Reading a minibinder interface against a sigma-70 region 2 protein

The target is an RNA polymerase sigma-70 region 2 domain-containing protein from Lachnospiraceae, possibly just one domain of it: MEDQKIIALYFQRAETAITESKNKYSRLLLSISYGILKIMADAEECENDTYLKTWNAIPPKQPENLQAFLSKIVRNLSLDRYDSLHAEKRGGGEVPVVLEELSEVLPDKGAIPGESN

The starting design is a three-helix minibinder of 93 residues: SEEKERLRREMRELTAQLDEKMDRLIDKEAEVMDGGSEDAEEELEELDEEFILASQIQYYLQQLRGMVGEMDPDDLRRLRRLQRYIRFYLDSQ

Backbone model:
Amino acid sequence: MEDQKIIALYFQRAETAITESKNKYSRLLLSISYGILKIMADAEECENDTYLKTWNAIPPKQPENLQAFLSKIVRNLSLDRYDSLHAEKRGGGEVPVVLEELSEVLPDKGAIPGESN
Amino acid sequence: SEEKERLRREMRELTAQLDEKMDRLIDKEAEVMDGGSEDAEEELEELDEEFILASQIQYYLQQLRGMVGEMDPDDLRRLRRLQRYIRFYLDSQ
């Protein structure tokens, strides 16, 4: 189904809007969320929450690109859940700890420009 | 201080570049899913890893930007080094 027709279903408050969104975009949205969370149950929850947020946002929002609209919602939900799952470790936001954590996620520490001098 | 404000400004610039990168990764994922490529699963896995990394860097930059006022000279030196790392990483993409 064309995206413009799916958006029209949301404006008509037809629940088939959610069904058609799932039929077209479920694999993409799960790919985004699972890539962040690595837990399929959590990814499925984020996907379902994406359709609920979309249902509540359209109307009045009229996305120019439905795929990007859905992808940004699922990404934000997945990042929020990822942060919630890891937030308990950051008990004070100490500067040296945050600097070390950032350093640990960066690839190829041996290629640091400052190291060559 | 002038240096702390410059570091905050640079972190905002890096955050914007990371956000643009994540938008491009979403577009690439959609293209890979639609294209029916035989290599689609491997390409999606690589895109997911890039997405997670960009997202993590952006998250830590947001935390550090709020903390710049608390940083002593050693912290600022380390922050400058990490910002150069991130710049180099983004330029190599």

The site has two parts. The binder's first helix and part of its second face target helices bearing Leu28, Ile32, Lys72, Arg75 and Asp83. Its second and third helices flank the target's stretch from Gly93 onward, where the nonpolar Val95, Val98, Leu99, Leu102 and Leu106 are interspersed with acidic residues.

All structures and binding outcomes here are computed predictions, and none has been measured. Every mutation is in the binder. Each variant is made from and compared with the reference, the best design up to that point.

1. What does Arg78→Glu do in the third helix? Result: predicted binding is essentially unchanged, and the reference stays. Arg78 lies against the target's Leu99 and forms a salt bridge with its Glu100. Glutamate keeps the leucine contact but cannot pair with another acid. That salt bridge therefore seems to contribute little, as is common when water competes for both charges.

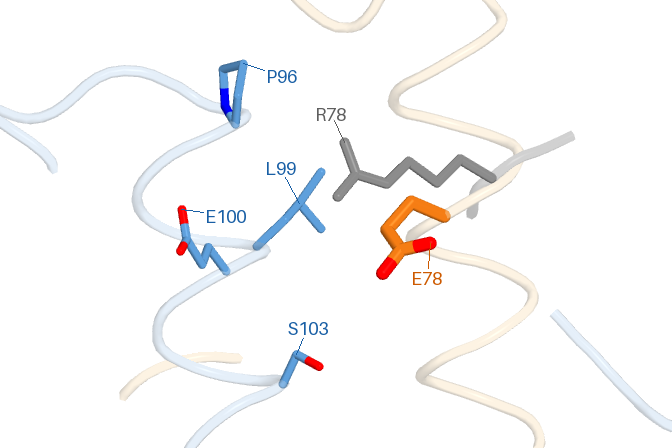
Arg78→Glu near the target's Leu99 and Glu100, with the old side chain gray, the new one orange and target residues blue. Each close-up shows one of several predicted models, with close polar atoms joined by dashes; a bond that most other predictions lack is treated as absent in the text.

2. How does the design fare with Tyr59→Leu in the second helix, plus Ile86→Val and Phe88→Tyr in the third? Result: the modelled interaction is about as strong as before, so none is kept. Leu59 gives up tyrosine's contact with the target's Asp83 and only grazes its Leu79. The smaller Val86 retains target Leu106 but loses Leu102, while position 88 trades target Ala111 and Pro113 for Ile112. Either these contacts are minor, or new ones, such as binder Tyr60 reaching target Val98, offset the losses.

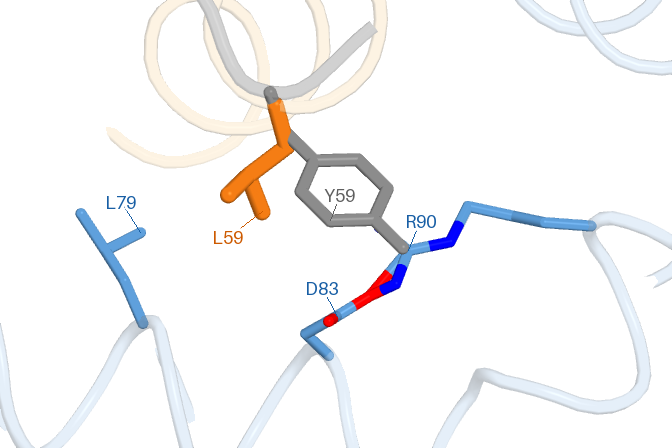
Tyr59→Leu beside the target's Leu79, Asp83 and Arg90.

3. What follows from Tyr85→Arg in the third helix? Result: there is no clear predicted gain or loss, and the reference stands. Both side chains lie along the target's Leu106, Lys109 and Ile112. Tyrosine hydrogen-bonds to the backbone of Lys109, whereas arginine bonds to the backbone and side chain of target Ser103. It looks like an even exchange of polar partners.

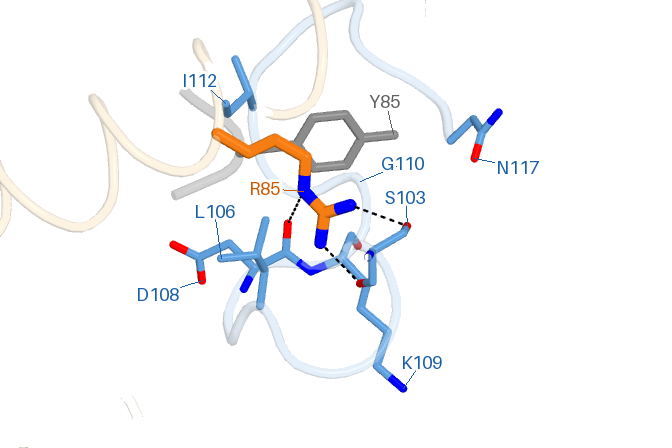
Tyr85→Arg among target residues including Ser103, Leu106, Lys109 and Ile112.

4. What happens when the second helix takes both Tyr60→Arg and Met67→Gln? Result: the pair is predicted to destabilize the complex severely and is discarded. In the reference, Tyr60 rests against the target's Glu101, Leu102 and Val105, and Met67 covers its Gly93, Glu94, Val95 and Val98. Both replacements are more polar. The variant cannot be placed reliably on the target, so there are no new contacts to read, and this variant alone cannot apportion the loss.

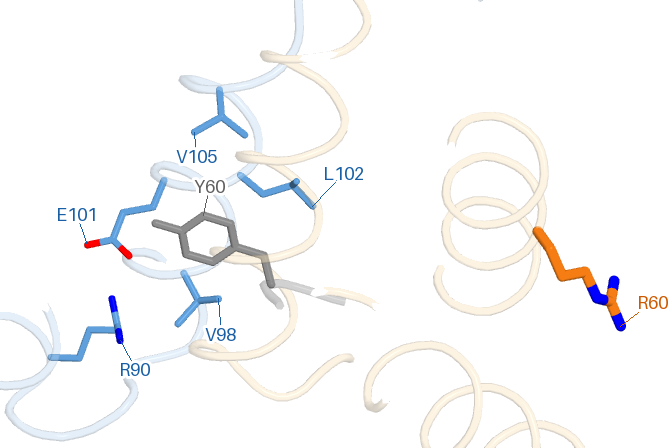
Tyr60→Arg near the target's Glu101, Leu102 and Val105, with the variant laid onto the earlier design's pose.

5. And Tyr60→Arg by itself? Result: predicted binding is greatly reduced, and the reference is retained. Again no dependable binding arrangement emerges, so this mutation suffices for a loss like that of variant 4. Arginine might seem a good partner for the target's Glu101, but the target's Leu102 and Val105 probably need the broad, flat cover of a ring, which a flexible charged chain supplies poorly.

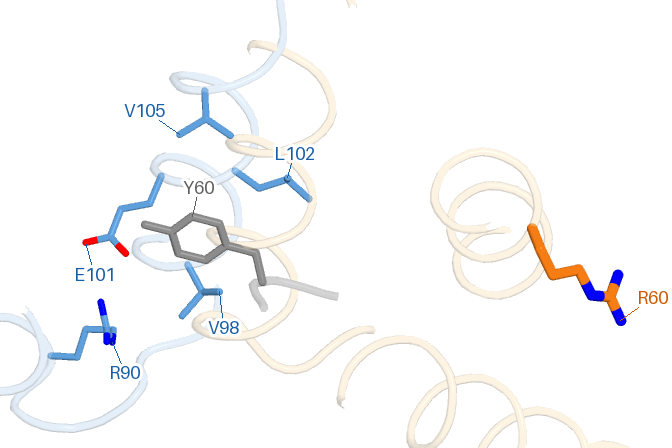
Tyr60→Arg overlaid on the earlier design's pose, beside the target's Val98, Glu101, Leu102 and Val105.

6. What about Tyr59→Asn, one position earlier? Result: predicted binding holds about level, and the mutation is not adopted. The small amide hydrogen-bonds to the target's Asp83, which the ring had simply leaned on. Binder Tyr60 also gains a hydrogen bond to target Glu101. Together with variant 2, this suggests that position 59 has no particular need for tyrosine, and that extra hydrogen bonds need not bring a net benefit.

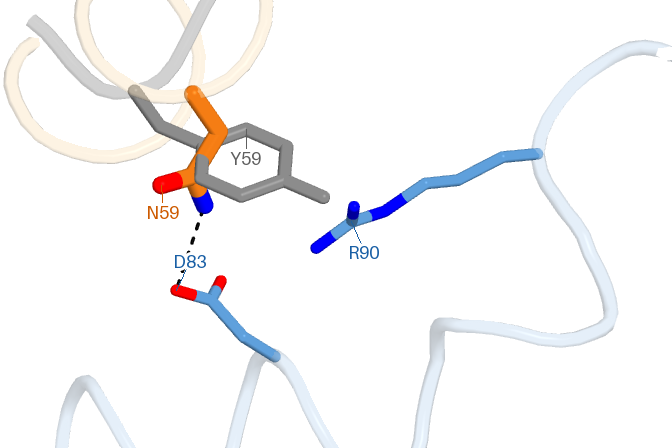
Tyr59→Asn with the target's Asp83 and Arg90.

7. How do Phe51→Gln, Gln56→Asn and Tyr59→His act together in the second helix? Result: the modelled interaction gets stronger, and this variant becomes the reference. Phe51 has no lasting partner, but Gln51 lies against the target's Arg75 and hydrogen-bonds to it. Asn56 only brushes target Tyr82 and Arg90, in place of a faint contact with Val105, and His59 sits loosely by Asp83 and Arg90. In the first helix, the backbone of binder Met22 also bonds to Arg75, and Ile26 and Glu29 reach target Ile32. Better engagement of Arg75 is a plausible cause, though no single mutation can be credited.

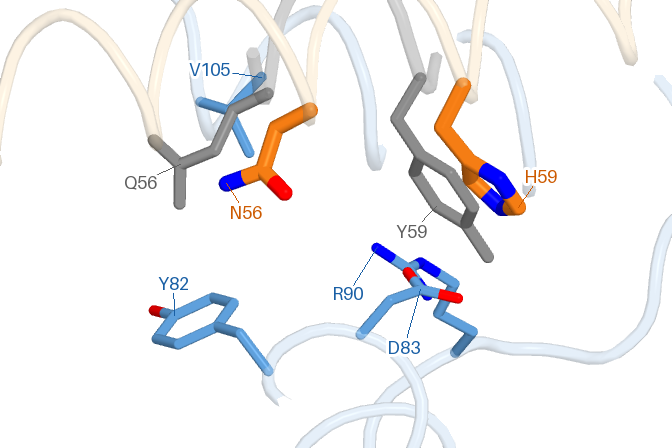
Tyr59→His and Gln56→Asn near the target's Tyr82, Asp83, Arg90 and Val105.

8. What does Met67→Gln do on its own? Result: it brings a predicted gain and is carried forward. Glutamine gives up methionine's contacts with the target's Glu94 and Val98, but stays against Val95 and hydrogen-bonds to the backbone of Gly93. A loop leaves backbone groups exposed, and an amide of about methionine's length can satisfy one, which likely explains the gain. This also points to Tyr60→Arg as the trouble in variant 4.

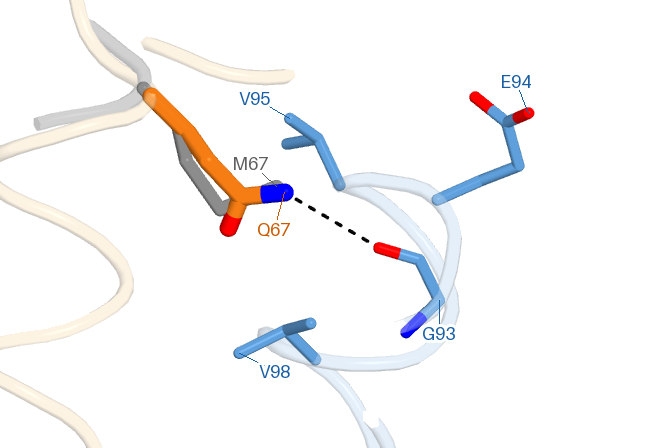
Met67→Gln beside the target's Gly93, Glu94, Val95 and Val98.

9. What is the effect of Ile52→Met in the second helix? Result: the modelled interaction gets much weaker, and Ile52 stays. Both residues touch the target's Ile36 and Tyr82, so the local contacts do not explain the loss. Farther off, binder Met22 and Asp23 lose their bonds to target Arg75, although binder Glu29 gains a salt bridge to it, and Ala30 leaves target Leu28. Perhaps the compact, branched isoleucine sets a spacing that the longer methionine disturbs.

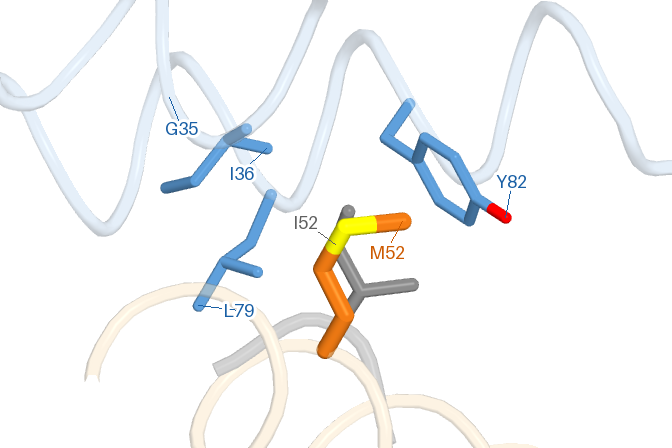
Ile52→Met among the target's Gly35, Ile36, Leu79 and Tyr82.

10. What comes of Asp23→Asn in the first helix with Arg78→Lys in the third? Result: predicted binding is reduced, and neither is kept. Asp23 forms salt bridges with the target's Lys72 and Arg75, while neutral asparagine manages only a hydrogen bond to Arg75. Lys78 preserves the contact with target Leu99 and the salt bridge to Glu100. Since position 78 tolerated even a charge reversal in variant 1, the missing charge at 23 is the likelier cause, though it is not tested alone.

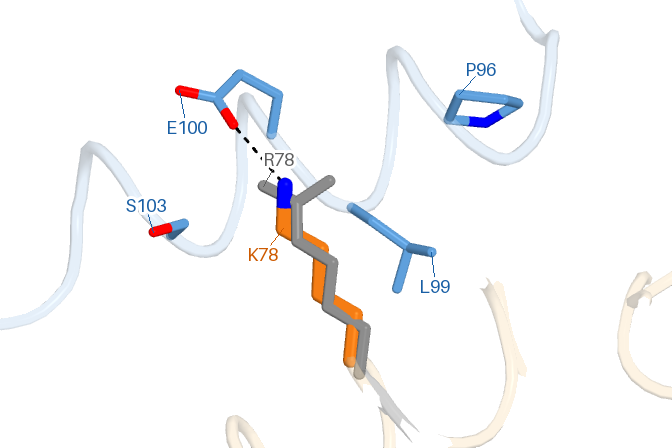
Arg78→Lys with the target's Pro96, Leu99, Glu100 and Ser103.

11. How does the complex respond to Glu29→Pro in the first helix and Leu82→Phe in the third? Result: predicted binding is roughly unchanged, so the reference remains. Phe82 meets the same target residues as leucine, namely Leu99, Leu102 and Ser103. Pro29 leaves the target's Ser31 and Ile32 for its Glu64, and the binder shifts, exchanging bonds to target Arg75 for backbone bonds with Glu64 and Asn65. Proline tends to bend helices and may drive this shift. A similar outcome can thus conceal a different arrangement.

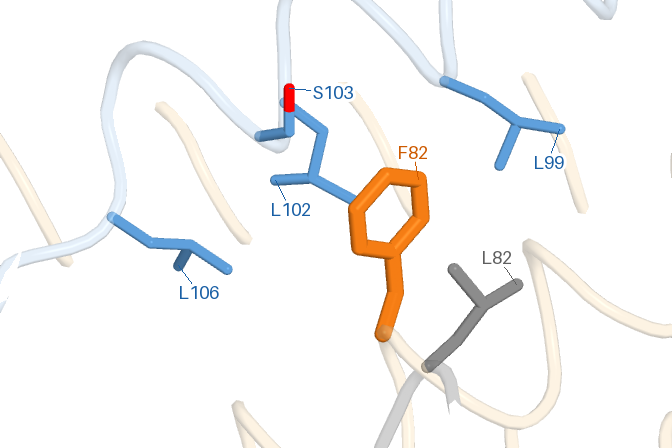
Leu82→Phe against the target's Leu99, Leu102, Ser103 and Leu106.

12. What happens with Tyr85→Arg and Phe88→Gly together in the third helix? Result: they are predicted to stabilize the complex, and both enter the reference. Arg85 loses tyrosine's contacts with the target's Ile112 and Glu115 but keeps Leu106 and Lys109, hydrogen-bonds to Ser103 and forms a salt bridge with Asp108. Gly88 abandons phenylalanine's contact with Ile112. Arg85 alone was neutral in variant 3, where it lacked that salt bridge. Removing the ring may let the target's loop settle around the arginine, although the mutations adopted since then could also matter.

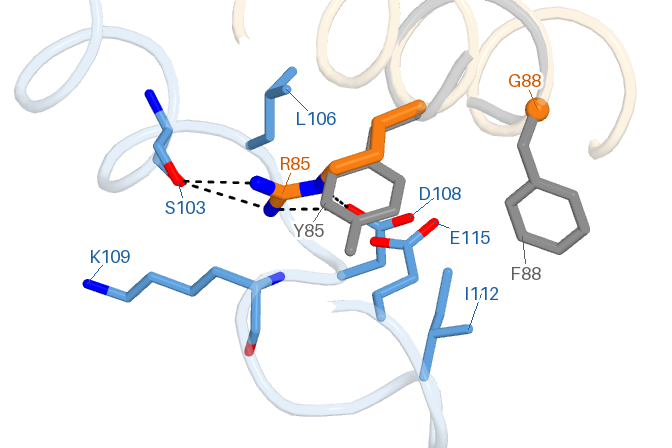
Tyr85→Arg and Phe88→Gly near the target's Ser103, Leu106, Asp108 and Ile112.

13. What do Asp19→Phe, Gln63→Arg and Arg85→Met do, one in each helix? Result: there is a large predicted loss, and all are dropped. Asp19 has no stable partner in the reference, and Phe19 merely skims the target's Arg75. Arg63 touches target Val98, as glutamine does. Met85 keeps only target Leu106, losing Lys109 and the polar bonds to Ser103 and Asp108. Position 85 shows the most visible damage, but the other mutations may share responsibility.

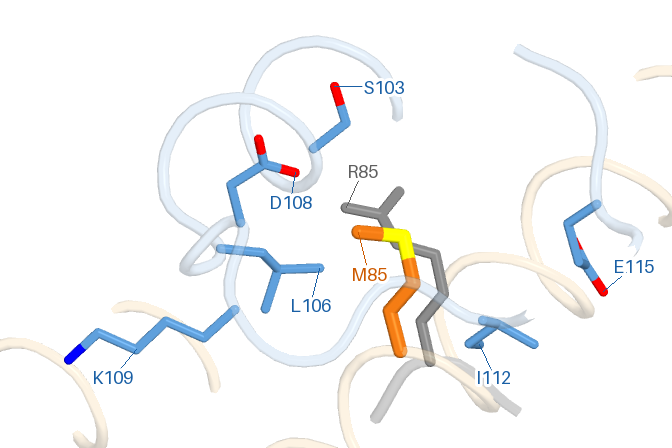
Arg85→Met near the target's Ser103, Leu106, Asp108 and Lys109.

14. What does Ile26→Leu change in the first helix? Result: predicted binding is improved, making this the new reference. Isoleucine touches the target's Ser71 and Arg75, and leucine keeps these while adding Ile32 and Lys72. The two are the same size, but leucine branches farther from the backbone. That shape appears to fit better between Ile32 and the nonpolar stems of the basic side chains.

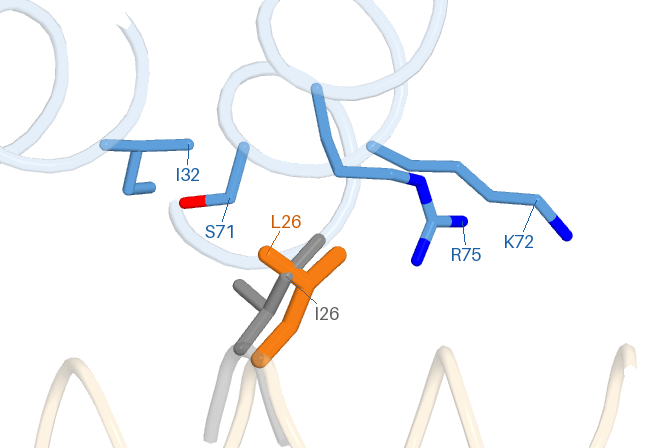
Ile26→Leu among the target's Ile32, Ser71, Lys72 and Arg75.

15. How does the design fare with Asn56→Arg in the second helix and Asp75→Glu in the third? Result: the modelled interaction weakens sharply, and the reference is kept. Asn56 has no consistent partner, and Arg56 makes only glancing contact with the target's Tyr82, Asp83 and Val105. Binder Glu75 lies against target Val95 and Leu99, just as aspartate does. Elsewhere, binder Gln51 loses its hydrogen bond to target Arg75, and contacts with target Ile32 and Val98 disappear. The longer side chains may nudge the helices out of position, but their effects cannot be separated.

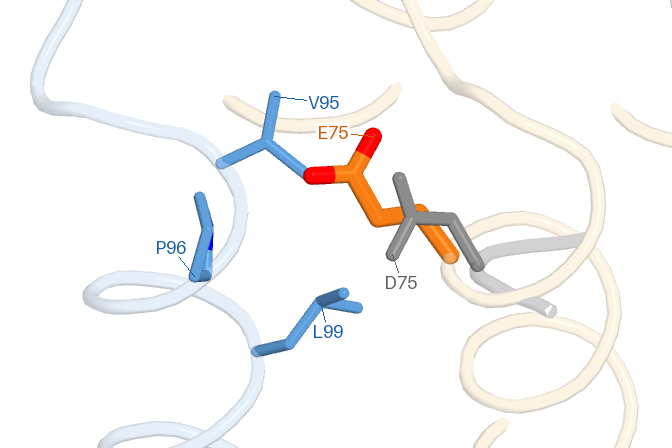
Asp75→Glu with the target's Val95, Pro96 and Leu99.

16. What follows from Tyr60→Arg in the second helix with Asp74→Glu in the third? Result: predicted binding falls steeply, and the pair is set aside. The prediction offers no trustworthy placement for this variant. Asp74 makes no regular contact with the target, whereas Tyr60 by now covers its Val98, Glu101, Leu102 and Val105 and hydrogen-bonds to Glu101. Given variant 5, removing the tyrosine is probably explanation enough.

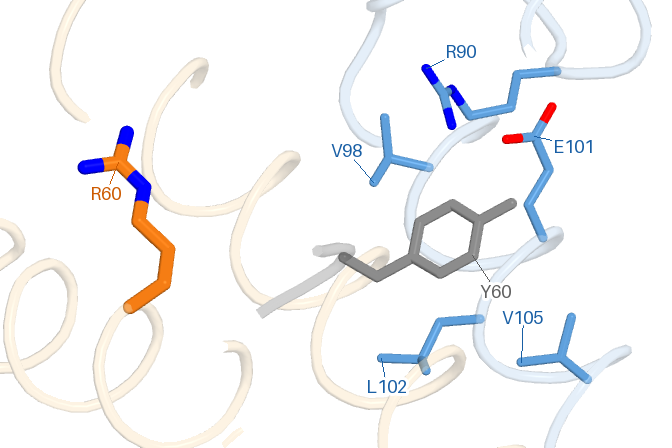
Tyr60→Arg by the target's Val98, Glu101, Leu102 and Val105, with the variant superimposed on the earlier design's pose.

17. What if the second helix takes Asn56→Arg, Tyr60→Arg and Gln62→Lys? Result: the combination is predicted to destabilize the complex greatly, and the reference stands. Arg60 forms salt bridges with the target's Asp83 and Glu101 and still touches Val98 and Leu102. Arg56 meets target Val105, and position 62 remains without a partner. Meanwhile, binder Leu26 loses target Ile32 and Arg75, and Met22 loses its backbone bond to Arg75. The new charge pairs evidently cannot make up for what is lost, consistent with every other Arg60 variant.

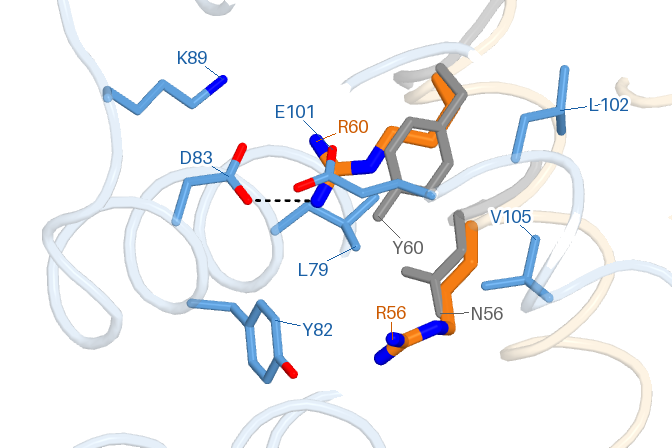
Tyr60→Arg and Asn56→Arg near the target's Asp83, Glu101, Leu102 and Val105, with the old binder laid onto the new pose.

18. What is the outcome of Asp23→Ser, Ile52→Thr and Arg85→Lys, spread over all three helices? Result: a large predicted loss leaves the reference in place. The binder's position is too uncertain for new contacts to be read. Serine lacks the charge that pairs with the target's Lys72 and Arg75, and threonine brings a hydroxyl to where isoleucine meets its Ile36 and Tyr82. Lysine stays positive but is less able than arginine to bond to target Ser103 and Asp108 at once. Any of these could contribute.

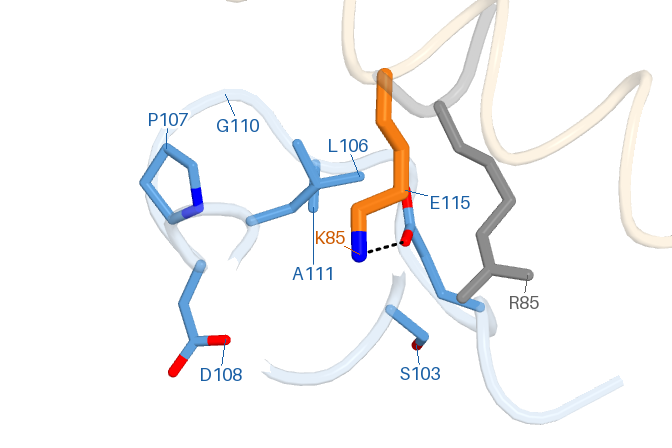
Arg85→Lys near the target's Ser103, Leu106, Pro107 and Asp108.

19. What happens when Asn56→Arg and Asp75→Glu are joined by Arg78→Ile in the third helix? Result: predicted binding is much reduced, and none is adopted. Arg56 hardly reaches the target's Tyr82 and Val105, and binder Glu75 keeps target Val95 and Leu99. Ile78 retains target Leu99 but forfeits the salt bridge to Glu100. Binder Glu70 and Leu79 also lose touch with target Val95 and Leu99, respectively. The pair shared with variant 15 is the likely cause, and isoleucine does not rescue it.

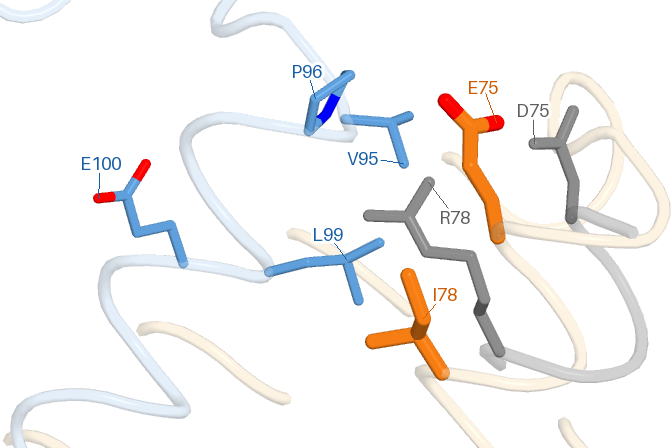
Asp75→Glu and Arg78→Ile beside the target's Val95, Pro96, Leu99 and Glu100.

The best design overall is variant 14, which carries Ile26→Leu, Phe51→Gln, Gln56→Asn, Tyr59→His, Met67→Gln, Tyr85→Arg and Phe88→Gly. Its interface is modelled with confidence, and its predicted binding is greatly improved over the start.

Its sequence is: SEEKERLRREMRELTAQLDEKMDRLLDKEAEVMDGGSEDAEEELEELDEEQILASNIQHYLQQLRGQVGEMDPDDLRRLRRLQRRIRGYLDSQ

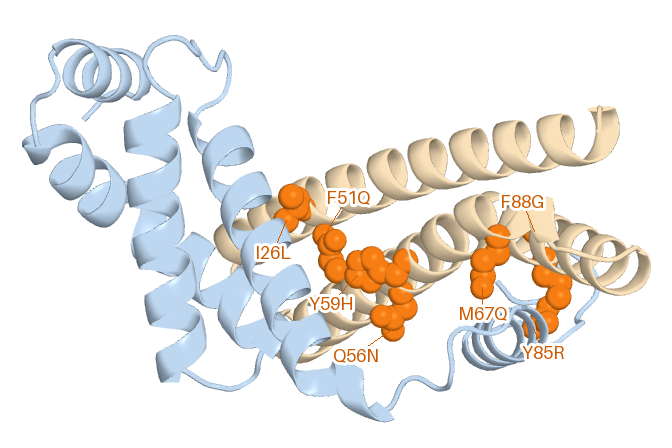
The whole final complex, with the target pale blue, the binder pale orange and side chains that differ from the start as orange spheres.

What does this target want from a binder? Around its Lys72 and Arg75, the predictions favor a negative charge at binder position 23, leucine at 26 and, less certainly, a hydrogen-bonding glutamine at 51. Against its Ile36 and Tyr82, they favor isoleucine at binder position 52.

Along the target's stretch from Val95 to Leu106, the predictions favor keeping binder Tyr60, which sits within a nonpolar surface formed with Leu64, Leu79, Leu82 and Ile86. At the ends of that stretch, they favor polar side chains that reach the target's backbone: glutamine at 67 for Gly93, and arginine at 85, accompanied by glycine at 88, for Ser103 and the side chain of Asp108. Binder positions 59 and 78 appear more forgiving.

The predictions argue against arginine at binder position 60 and methionine at 52. They also disfavor removing the charge at 23, replacing Arg85 with methionine or lysine, and introducing Arg56 or Glu75, although these are seen only in combinations. Throughout, they favor side chains that fit locally while preserving contacts across the rest of the site, and a new salt bridge is no guarantee of a predicted gain.